# Design review: an antibody Fv against immunity protein 35

An arginine on a loop between two strand segments, with glutamates close by, is the most distinctive residue of this site. It belongs to the target, immunity protein 35 of a polymorphic toxin system from Actinomycetes. All structures and binding effects described here were computed, and none was measured.

Target sequence: MNIQELSALLQSKGVPADAYSIGSDSNESYCLLLEQGSWHVYYSERGNRNEERVYTSEADACQALLDMLLRDRTVQSYMRDN

Starting Fv: VH: DVQLQESGPSLVKPSQTLSLTCSVTGDSVTSGPWSWIRKFPGNRLEYMGYVGRTGHIAYNPSLKSRISITRDTSKNQYYLDLNSVTTEDTATYYCANESRGYWGQGTLVTVSA VL: DIVLTQSPATLSVTPGNSVSLSCRASQSVSNYLHWYQQKSHESPRLLIKAASTLLSGIPSRFSGSGSGTDFTLSINSVETEDFGMYFCQQDVNSHVTFGGGTKLEIK

Modelled complex:
Amino acid sequence: MNIQELSALLQSKGVPADAYSIGSDSNESYCLLLEQGSWHVYYSERGNRNEERVYTSEADACQALLDMLLRDRTVQSYMRDN
Amino acid sequence: DVQLQESGPSLVKPSQTLSLTCSVTGDSVTSGPWSWIRKFPGNRLEYMGYVGRTGHIAYNPSLKSRISITRDTSKNQYYLDLNSVTTEDTATYYCANESRGYWGQGTLVTVSA
Amino acid sequence: DIVLTQSPATLSVTPGNSVSLSCRASQSVSNYLHWYQQKSHESPRLLIKAASTLLSGIPSRFSGSGSGTDFTLSINSVETEDFGMYFCQQDVNSHVTFGGGTKLEIK
């Protein structure tokens, strides 16, 4: 799974667009960034990277972001109500 | 429908501690940053601090020596304690998750002898 | 500290005219700059998120622009309900700050 496929999958599952950010940091979002050849996945909050994981594989990073979003209670509540 | 409600005293004497409660319904106090913000007479807003999603706490440096923000996840509430108040702490106090557009109605706290 | 300077402090406008409100940051805040409206006896209302994203339910006559240090809130064809205080806020780091505000009043 690459980042284009991940974006399509998140939209099809009804994940709120403001819950994640691919390619850039966004406050109060799960972020997926490529930095110096490594894929970083984390939750951003006012300049802090929380629960950060680093991967060498785009596919592993994409799966990690998906898993974090689907386990998030706020995201789950939104998806259930919509 | 997320709702925030401030509660606590409307009058506090100088040198005492101002204690406020924010009760949150429709969202969890663990979902993101939950803030205390105050408005002084003359329409100036001051950010006081927040408790973040993971329990991380950050304070306005000008208040750091006398402010405490805590939360109780079982009651879905978070709290403000402001120690050693003076008349200059007279303000309307808001609890907020402002980045999501959620604000309490505000509570006026007057510090007076 | 990141200081946000709003100008003008007071802006008098005849309904139907357009205005722009300025917010300048003392150092870059990227696009982590947000705009709030506060009317008398009301809580602040989030208008614009991340410099330019209009919140659902906010009239399309409001728009935001800028990045880094210079930001503008624009109101096309001001309506009587738009009078009140306008604040910018940055949250690029955990030391969150507000601007001093611009009062929008009837001319």

HC and LC mark the antibody's heavy and light chains, and residues with neither label belong to the target. Numbering is sequential along each chain.

In the starting model, target Arg46 formed salt bridges with HC Glu98 and LC Asp91, hydrogen-bonded to HC Tyr47, and lay against HC Pro33, HC Tyr50 and LC Val96. Elsewhere, HC Arg53 paired with target Asp72, while HC Ser99 and HC Arg100 engaged target Glu28. This design was the first lead.

## 1. HC S35K/S99G and LC Y32S

Together, HC S35K/S99G and LC Y32S were predicted to diminish binding sharply, and the mutant was dropped. HC Ser35 had grazed Arg46, HC Ser99 had hydrogen-bonded to Glu28, and LC Tyr32 had hydrogen-bonded to Asp25 while resting on Asn27. The mutant could not be placed reliably. A lysine near Arg46 and the removal of polar contacts were both plausible causes, but their effects could not be separated.

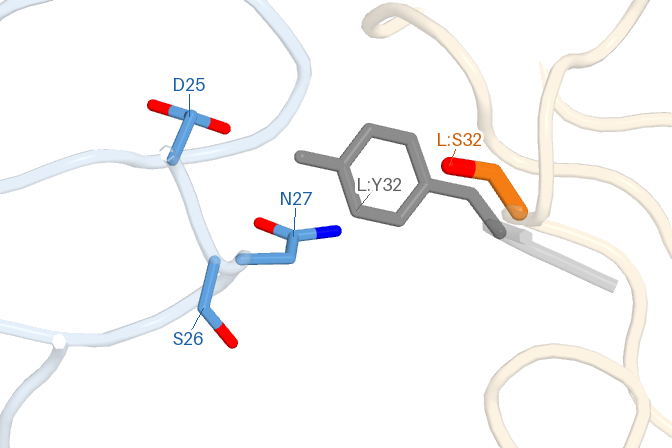
LC Y32S is overlaid on the earlier pose near target Asp25, Ser26 and Asn27, with the old side chain gray, the new one orange and target residues blue. Here and below, any dashes link polar atoms that lie close in one sampled model; the text counts only contacts that most of the models share.

## 2. HC P33R

The HC P33R mutant was predicted to bind far worse than the current lead. This CDR-H1 proline had nestled against Glu28, Glu45 and Arg46, and no dependable pose emerged with arginine. Despite the nearby glutamates, a long cation probably fitted poorly so close to Arg46.

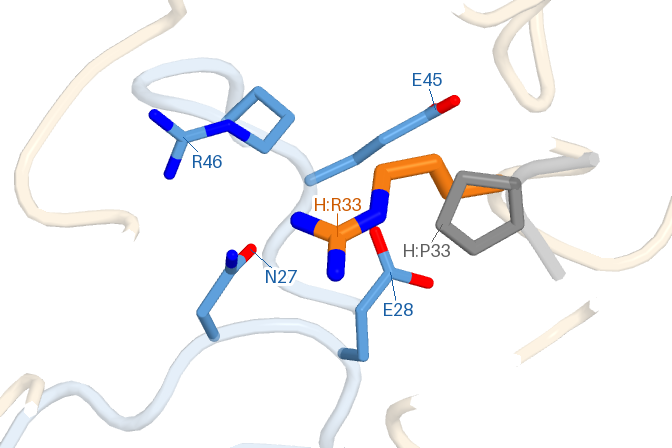
HC P33R is shown with target Asn27, Glu28, Glu45 and Arg46.

## 3. HC T54N

HC T54N was predicted to be harmless but no improvement, so threonine stayed. In CDR-H2, it had leaned on target Asn50, whereas the new amide hydrogen-bonded to that residue. The two kinds of contact were apparently worth about the same.

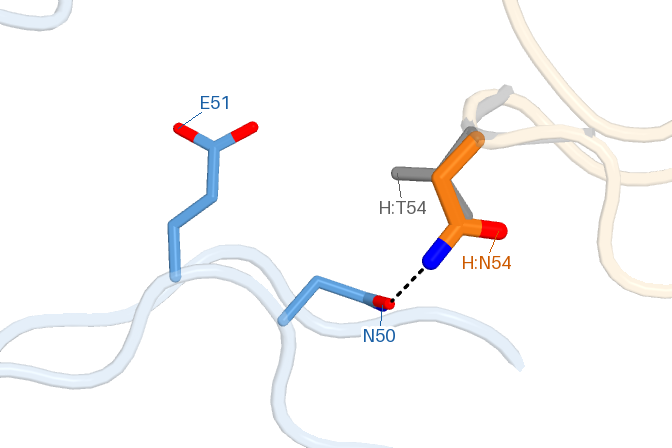
HC T54N appears beside target Asn50 and Glu51.

## 4. HC R53L

HC R53L was predicted to destabilize the complex and was not kept. Besides its salt bridge to Asp72, this CDR-H2 arginine had hydrogen-bonded to Tyr30, lain against Tyr43 and made a backbone hydrogen bond to Glu45. The mutant's placement was uncertain. Leucine offers neither charge nor side-chain hydrogen bonds, which likely accounted for the loss.

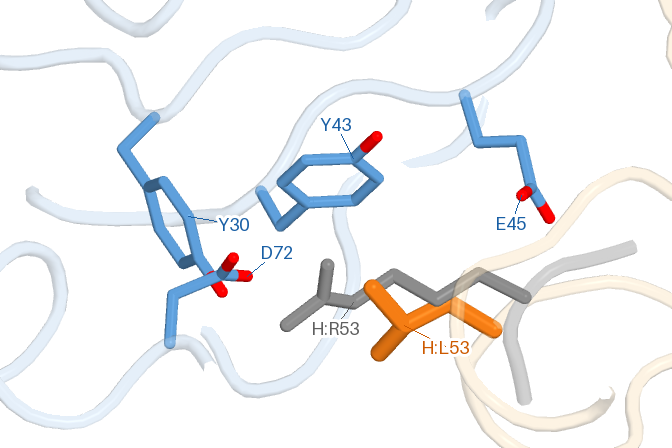
Target Tyr30, Tyr43, Glu45 and Asp72 are drawn around HC R53L.

## 5. HC G52R

With HC G52R, the Fv was predicted to bind much worse, leaving the current lead in place. The glycine had only brushed Glu45. An arginine might in principle pair with that acid, but no convincing pose was found, suggesting too little room at this point in CDR-H2.

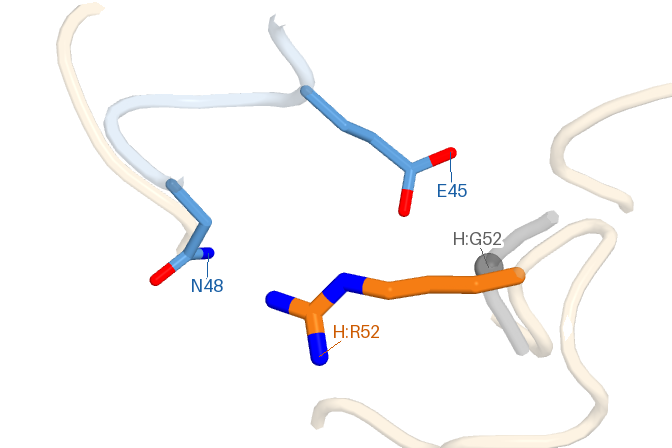
HC G52R is laid onto the earlier pose near target Glu45 and Asn48.

## 6. HC G52S

HC G52S was predicted to leave binding about unchanged and was not adopted. Serine went beyond glycine's marginal contact, resting on Glu45 and hydrogen-bonding to it, and HC Ser31 reached Thr74. However, HC Arg53 lost its backbone bond to Glu45, and HC Ser99 and HC Arg100 let go of Glu28. The gains and losses seemed to cancel.

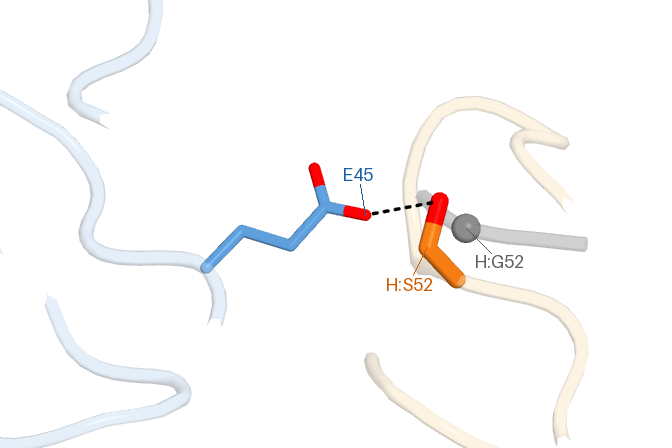
HC G52S is shown next to target Glu45.

## 7. LC S94Y

The LC S94Y mutation was predicted to be harmful, so serine remained. This CDR-L3 residue had shared a main-chain hydrogen bond with the backbone of Arg46. Tyrosine has the same backbone groups, yet the mutant gave no trustworthy pose, perhaps because its ring was hard to accommodate beside the target loop.

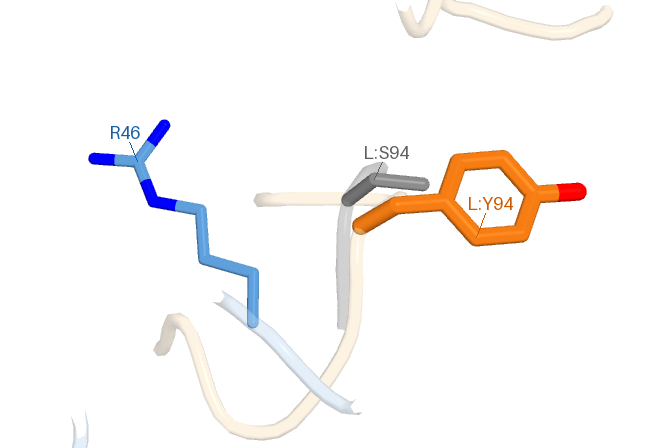
LC S94Y is drawn with target Arg46.

## 8. HC Y50W

HC Y50W was predicted to boost binding, and this mutant became the current lead. The CDR-H2 tyrosine had lain against Arg46, while tryptophan covered Glu45 as well. The broader ring may have supplied useful extra packing in this background.

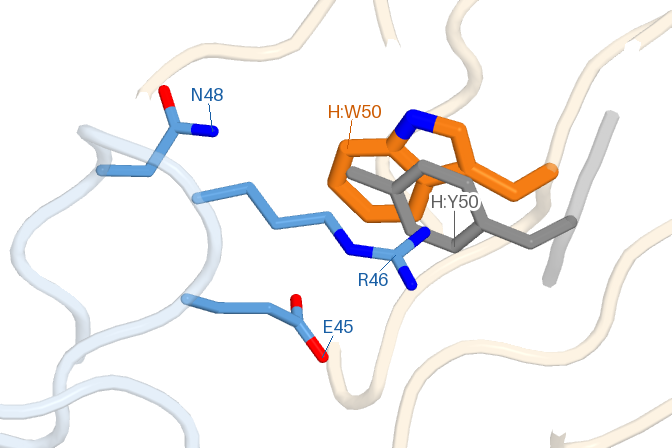
HC Y50W appears with target Glu45, Arg46 and Asn48.

## 9. HC E98D and LC Y32S/S94E

Combining HC E98D with LC Y32S/S94E was predicted to stabilize the complex greatly, and all three mutations joined HC Trp50 in the current lead. In CDR-H3, HC Asp98 preserved the salt bridge to Arg46 with a shorter side chain. LC Glu94 kept the backbone bond to Arg46 and a hydrogen bond to Asn48, which serine had also made in the preceding lead. In CDR-L1, LC Ser32 gave up tyrosine's contacts with Asp25 and Asn27 and found no lasting replacement.

Elsewhere, HC Ser31 and HC Arg53 settled against Thr74, and HC Thr54 against Tyr43. Hydrogen bonds from HC Arg53 to Tyr30 and from LC Asp91 to Asn27 disappeared. The Fv may have shifted toward a better heavy-chain fit, but the contacts did not clearly explain so large a gain, and no single mutation could be credited.

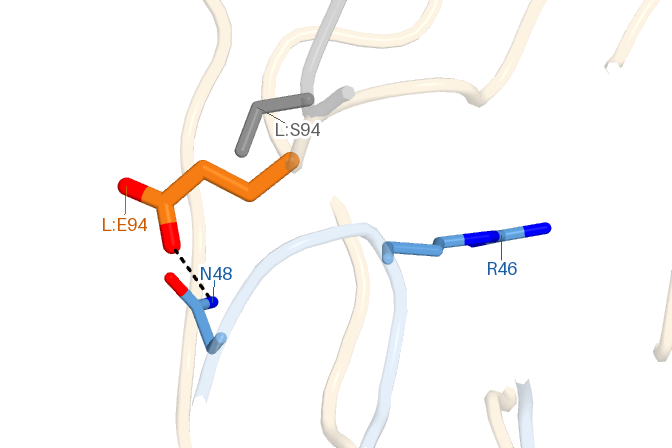
LC S94E is shown beside target Arg46 and Asn48.

## 10. LC V96Y

LC V96Y was predicted to diminish binding severely and was discarded. The CDR-L3 valine had formed part of the wall around Arg46, and the tyrosine mutant could not be positioned with confidence. Its ring probably crowded the space that the target arginine occupied.

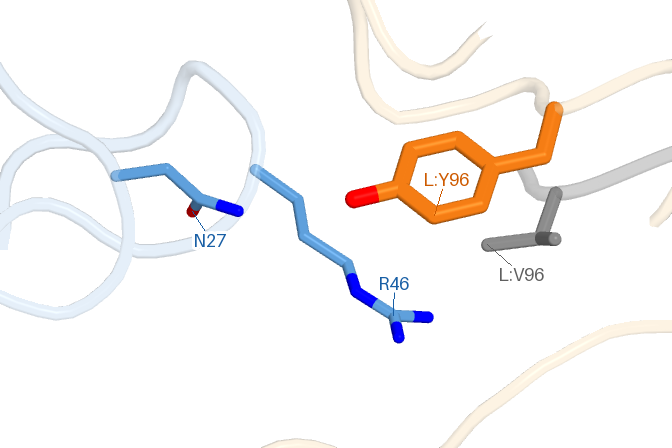
LC V96Y is drawn near target Asn27 and Arg46.

## 11. HC R53S/D98K and LC V92L

The mutant carrying HC R53S/D98K and LC V92L was predicted to bind far worse, so the current lead stood. It removed the HC Arg53 side chain that met Asp72, Tyr43 and Thr74, and turned HC Asp98, a partner of Arg46, into a cation. LC Val92 had only skimmed Arg46 and Gly47. No reliable pose resulted. Disrupted charge pairing was the likeliest cause, although none of these mutations was tested alone.

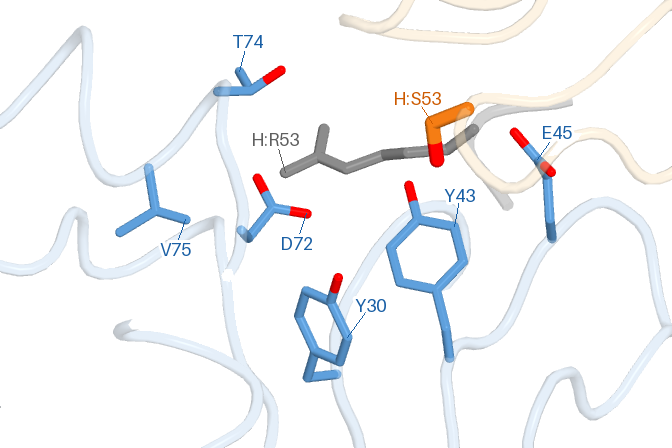
HC R53S is overlaid on the earlier pose among target Tyr30, Tyr43, Glu45, Asp72, Thr74 and Val75.

## 12. LC E94F

LC E94F was predicted to be very harmful, and glutamate was retained. Phenylalanine kept the backbone bond to Arg46 but lost the hydrogen bond to Asn48. HC Ser31 and HC Arg53 also parted from Thr74, and HC Thr54 from Tyr43, though HC Arg53 regained Tyr30. Taken with LC S94Y, this suggested that the position suited a polar side chain without an aromatic ring.

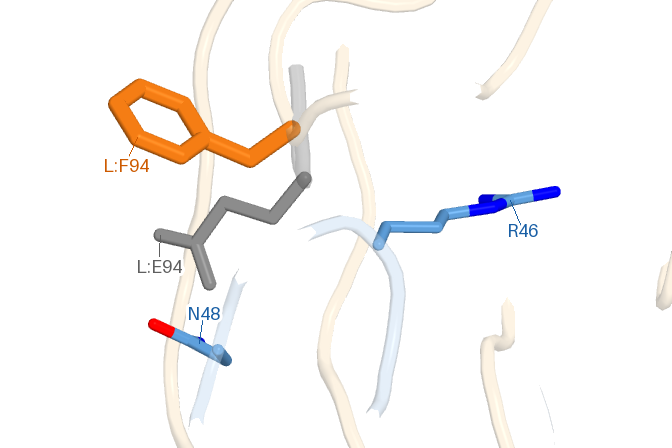
LC E94F appears with target Arg46 and Asn48.

## 13. HC S31E/G52D and LC V96A

HC S31E/G52D with LC V96A was predicted to destabilize the complex markedly and was set aside. HC Glu31 traded serine's packing against Thr74 for a glancing contact with Arg73. HC Asp52 put a negative charge near Glu45 where glycine had carried none, and LC Ala96 lost valine's hold on Arg46.

HC Pro33 also left Glu28, and HC Arg53 lost its contacts with Glu45 and Thr74. A new salt bridge from LC Lys49 to Glu28 and restored bonds from LC Asp91 to Asn27 did not compensate. Repulsion and looser packing may both have contributed.

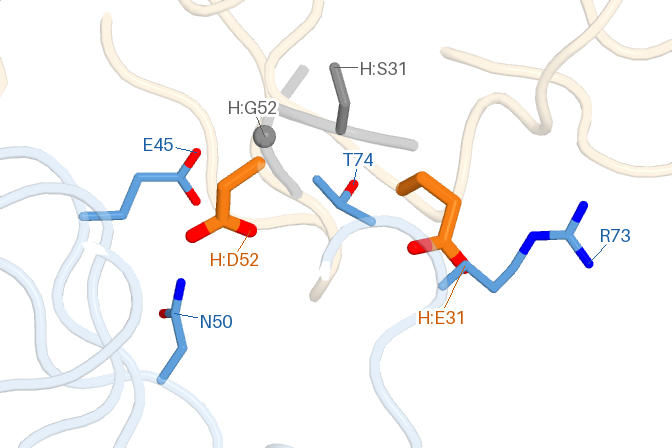
HC S31E/G52D is shown with target Glu45, Asn50, Arg73 and Thr74.

## 14. HC S99T

The HC S99T mutant was predicted to bind worse and was not carried forward. In CDR-H3, threonine kept serine's hydrogen bond to Glu28 and added packing there, while HC Ser31 slipped off Thr74. These small changes offered no clear explanation for the decline.

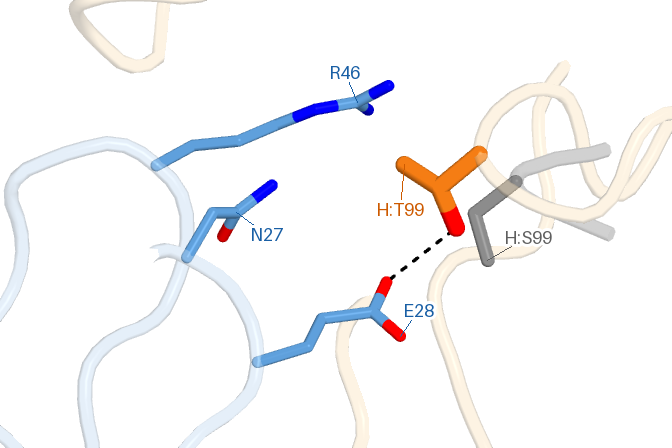
HC S99T is drawn beside target Asn27, Glu28 and Arg46.

## 15. HC W50Y

The reversion HC W50Y was predicted to be helpful, making this mutant the current lead. Tyrosine stayed against Arg46 but gave up tryptophan's contact with Glu45. Meanwhile, HC His56 came to rest on Asn50 and HC Pro33 left Glu28. Since the opposite swap had been favored in mutant 8, the preferred ring may have depended on the mutations from mutant 9, though the contacts did not settle why.

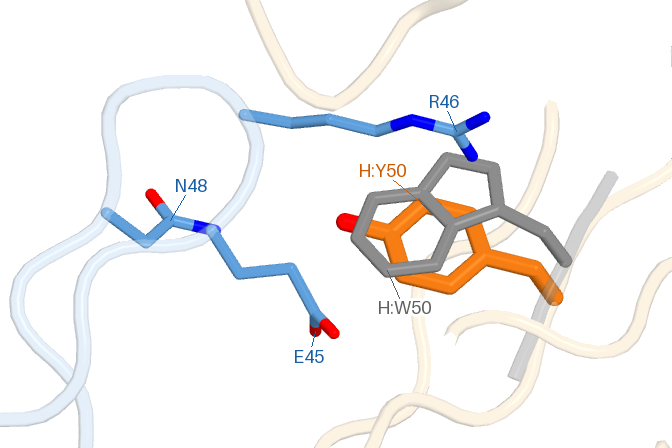
HC W50Y appears with target Glu45, Arg46 and Asn48.

## The best design and what the target wants

Mutant 15 was the best design overall. It differed from the start by HC E98D and LC Y32S/S94E, had a confidently modelled interface, and was predicted to bind far better than the starting Fv.

Final Fv: VH: DVQLQESGPSLVKPSQTLSLTCSVTGDSVTSGPWSWIRKFPGNRLEYMGYVGRTGHIAYNPSLKSRISITRDTSKNQYYLDLNSVTTEDTATYYCANDSRGYWGQGTLVTVSA VL: DIVLTQSPATLSVTPGNSVSLSCRASQSVSNSLHWYQQKSHESPRLLIKAASTLLSGIPSRFSGSGSGTDFTLSINSVETEDFGMYFCQQDVNEHVTFGGGTKLEIK

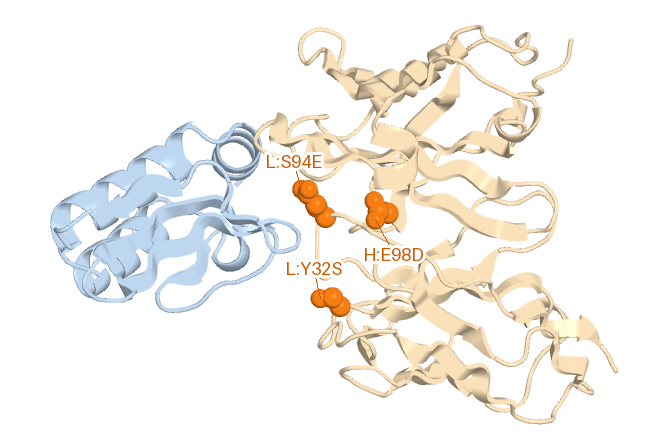
The final complex is shown with the target pale blue, the binder pale orange and the side chains that differ from the start as orange spheres.

The predictions favored a close enclosure of target Arg46: acids at HC 98 and LC 91, a hydrogen bond from HC Tyr47, an aromatic ring at HC 50, and compact packing from HC Pro33 and LC Val96. In the final background, tyrosine was preferred to tryptophan at HC 50. Aspartate at HC 98, serine at LC 32 and glutamate at LC 94 were supported only as a set.

Around that core, the models favored HC Arg53 facing Asp72 and Tyr43, HC Ser99 and HC Arg100 facing Glu28, and a polar residue at LC 94 within reach of Asn48. HC 54 accepted threonine or asparagine, and HC 52 glycine or serine. The predictions argued against arginine at HC 33 or HC 52, leucine at HC 53, threonine at HC 99, and aromatic rings at LC 94 or LC 96. Less directly, the combined mutants also warned against placing a positive charge beside Arg46 or a negative one beside Glu45.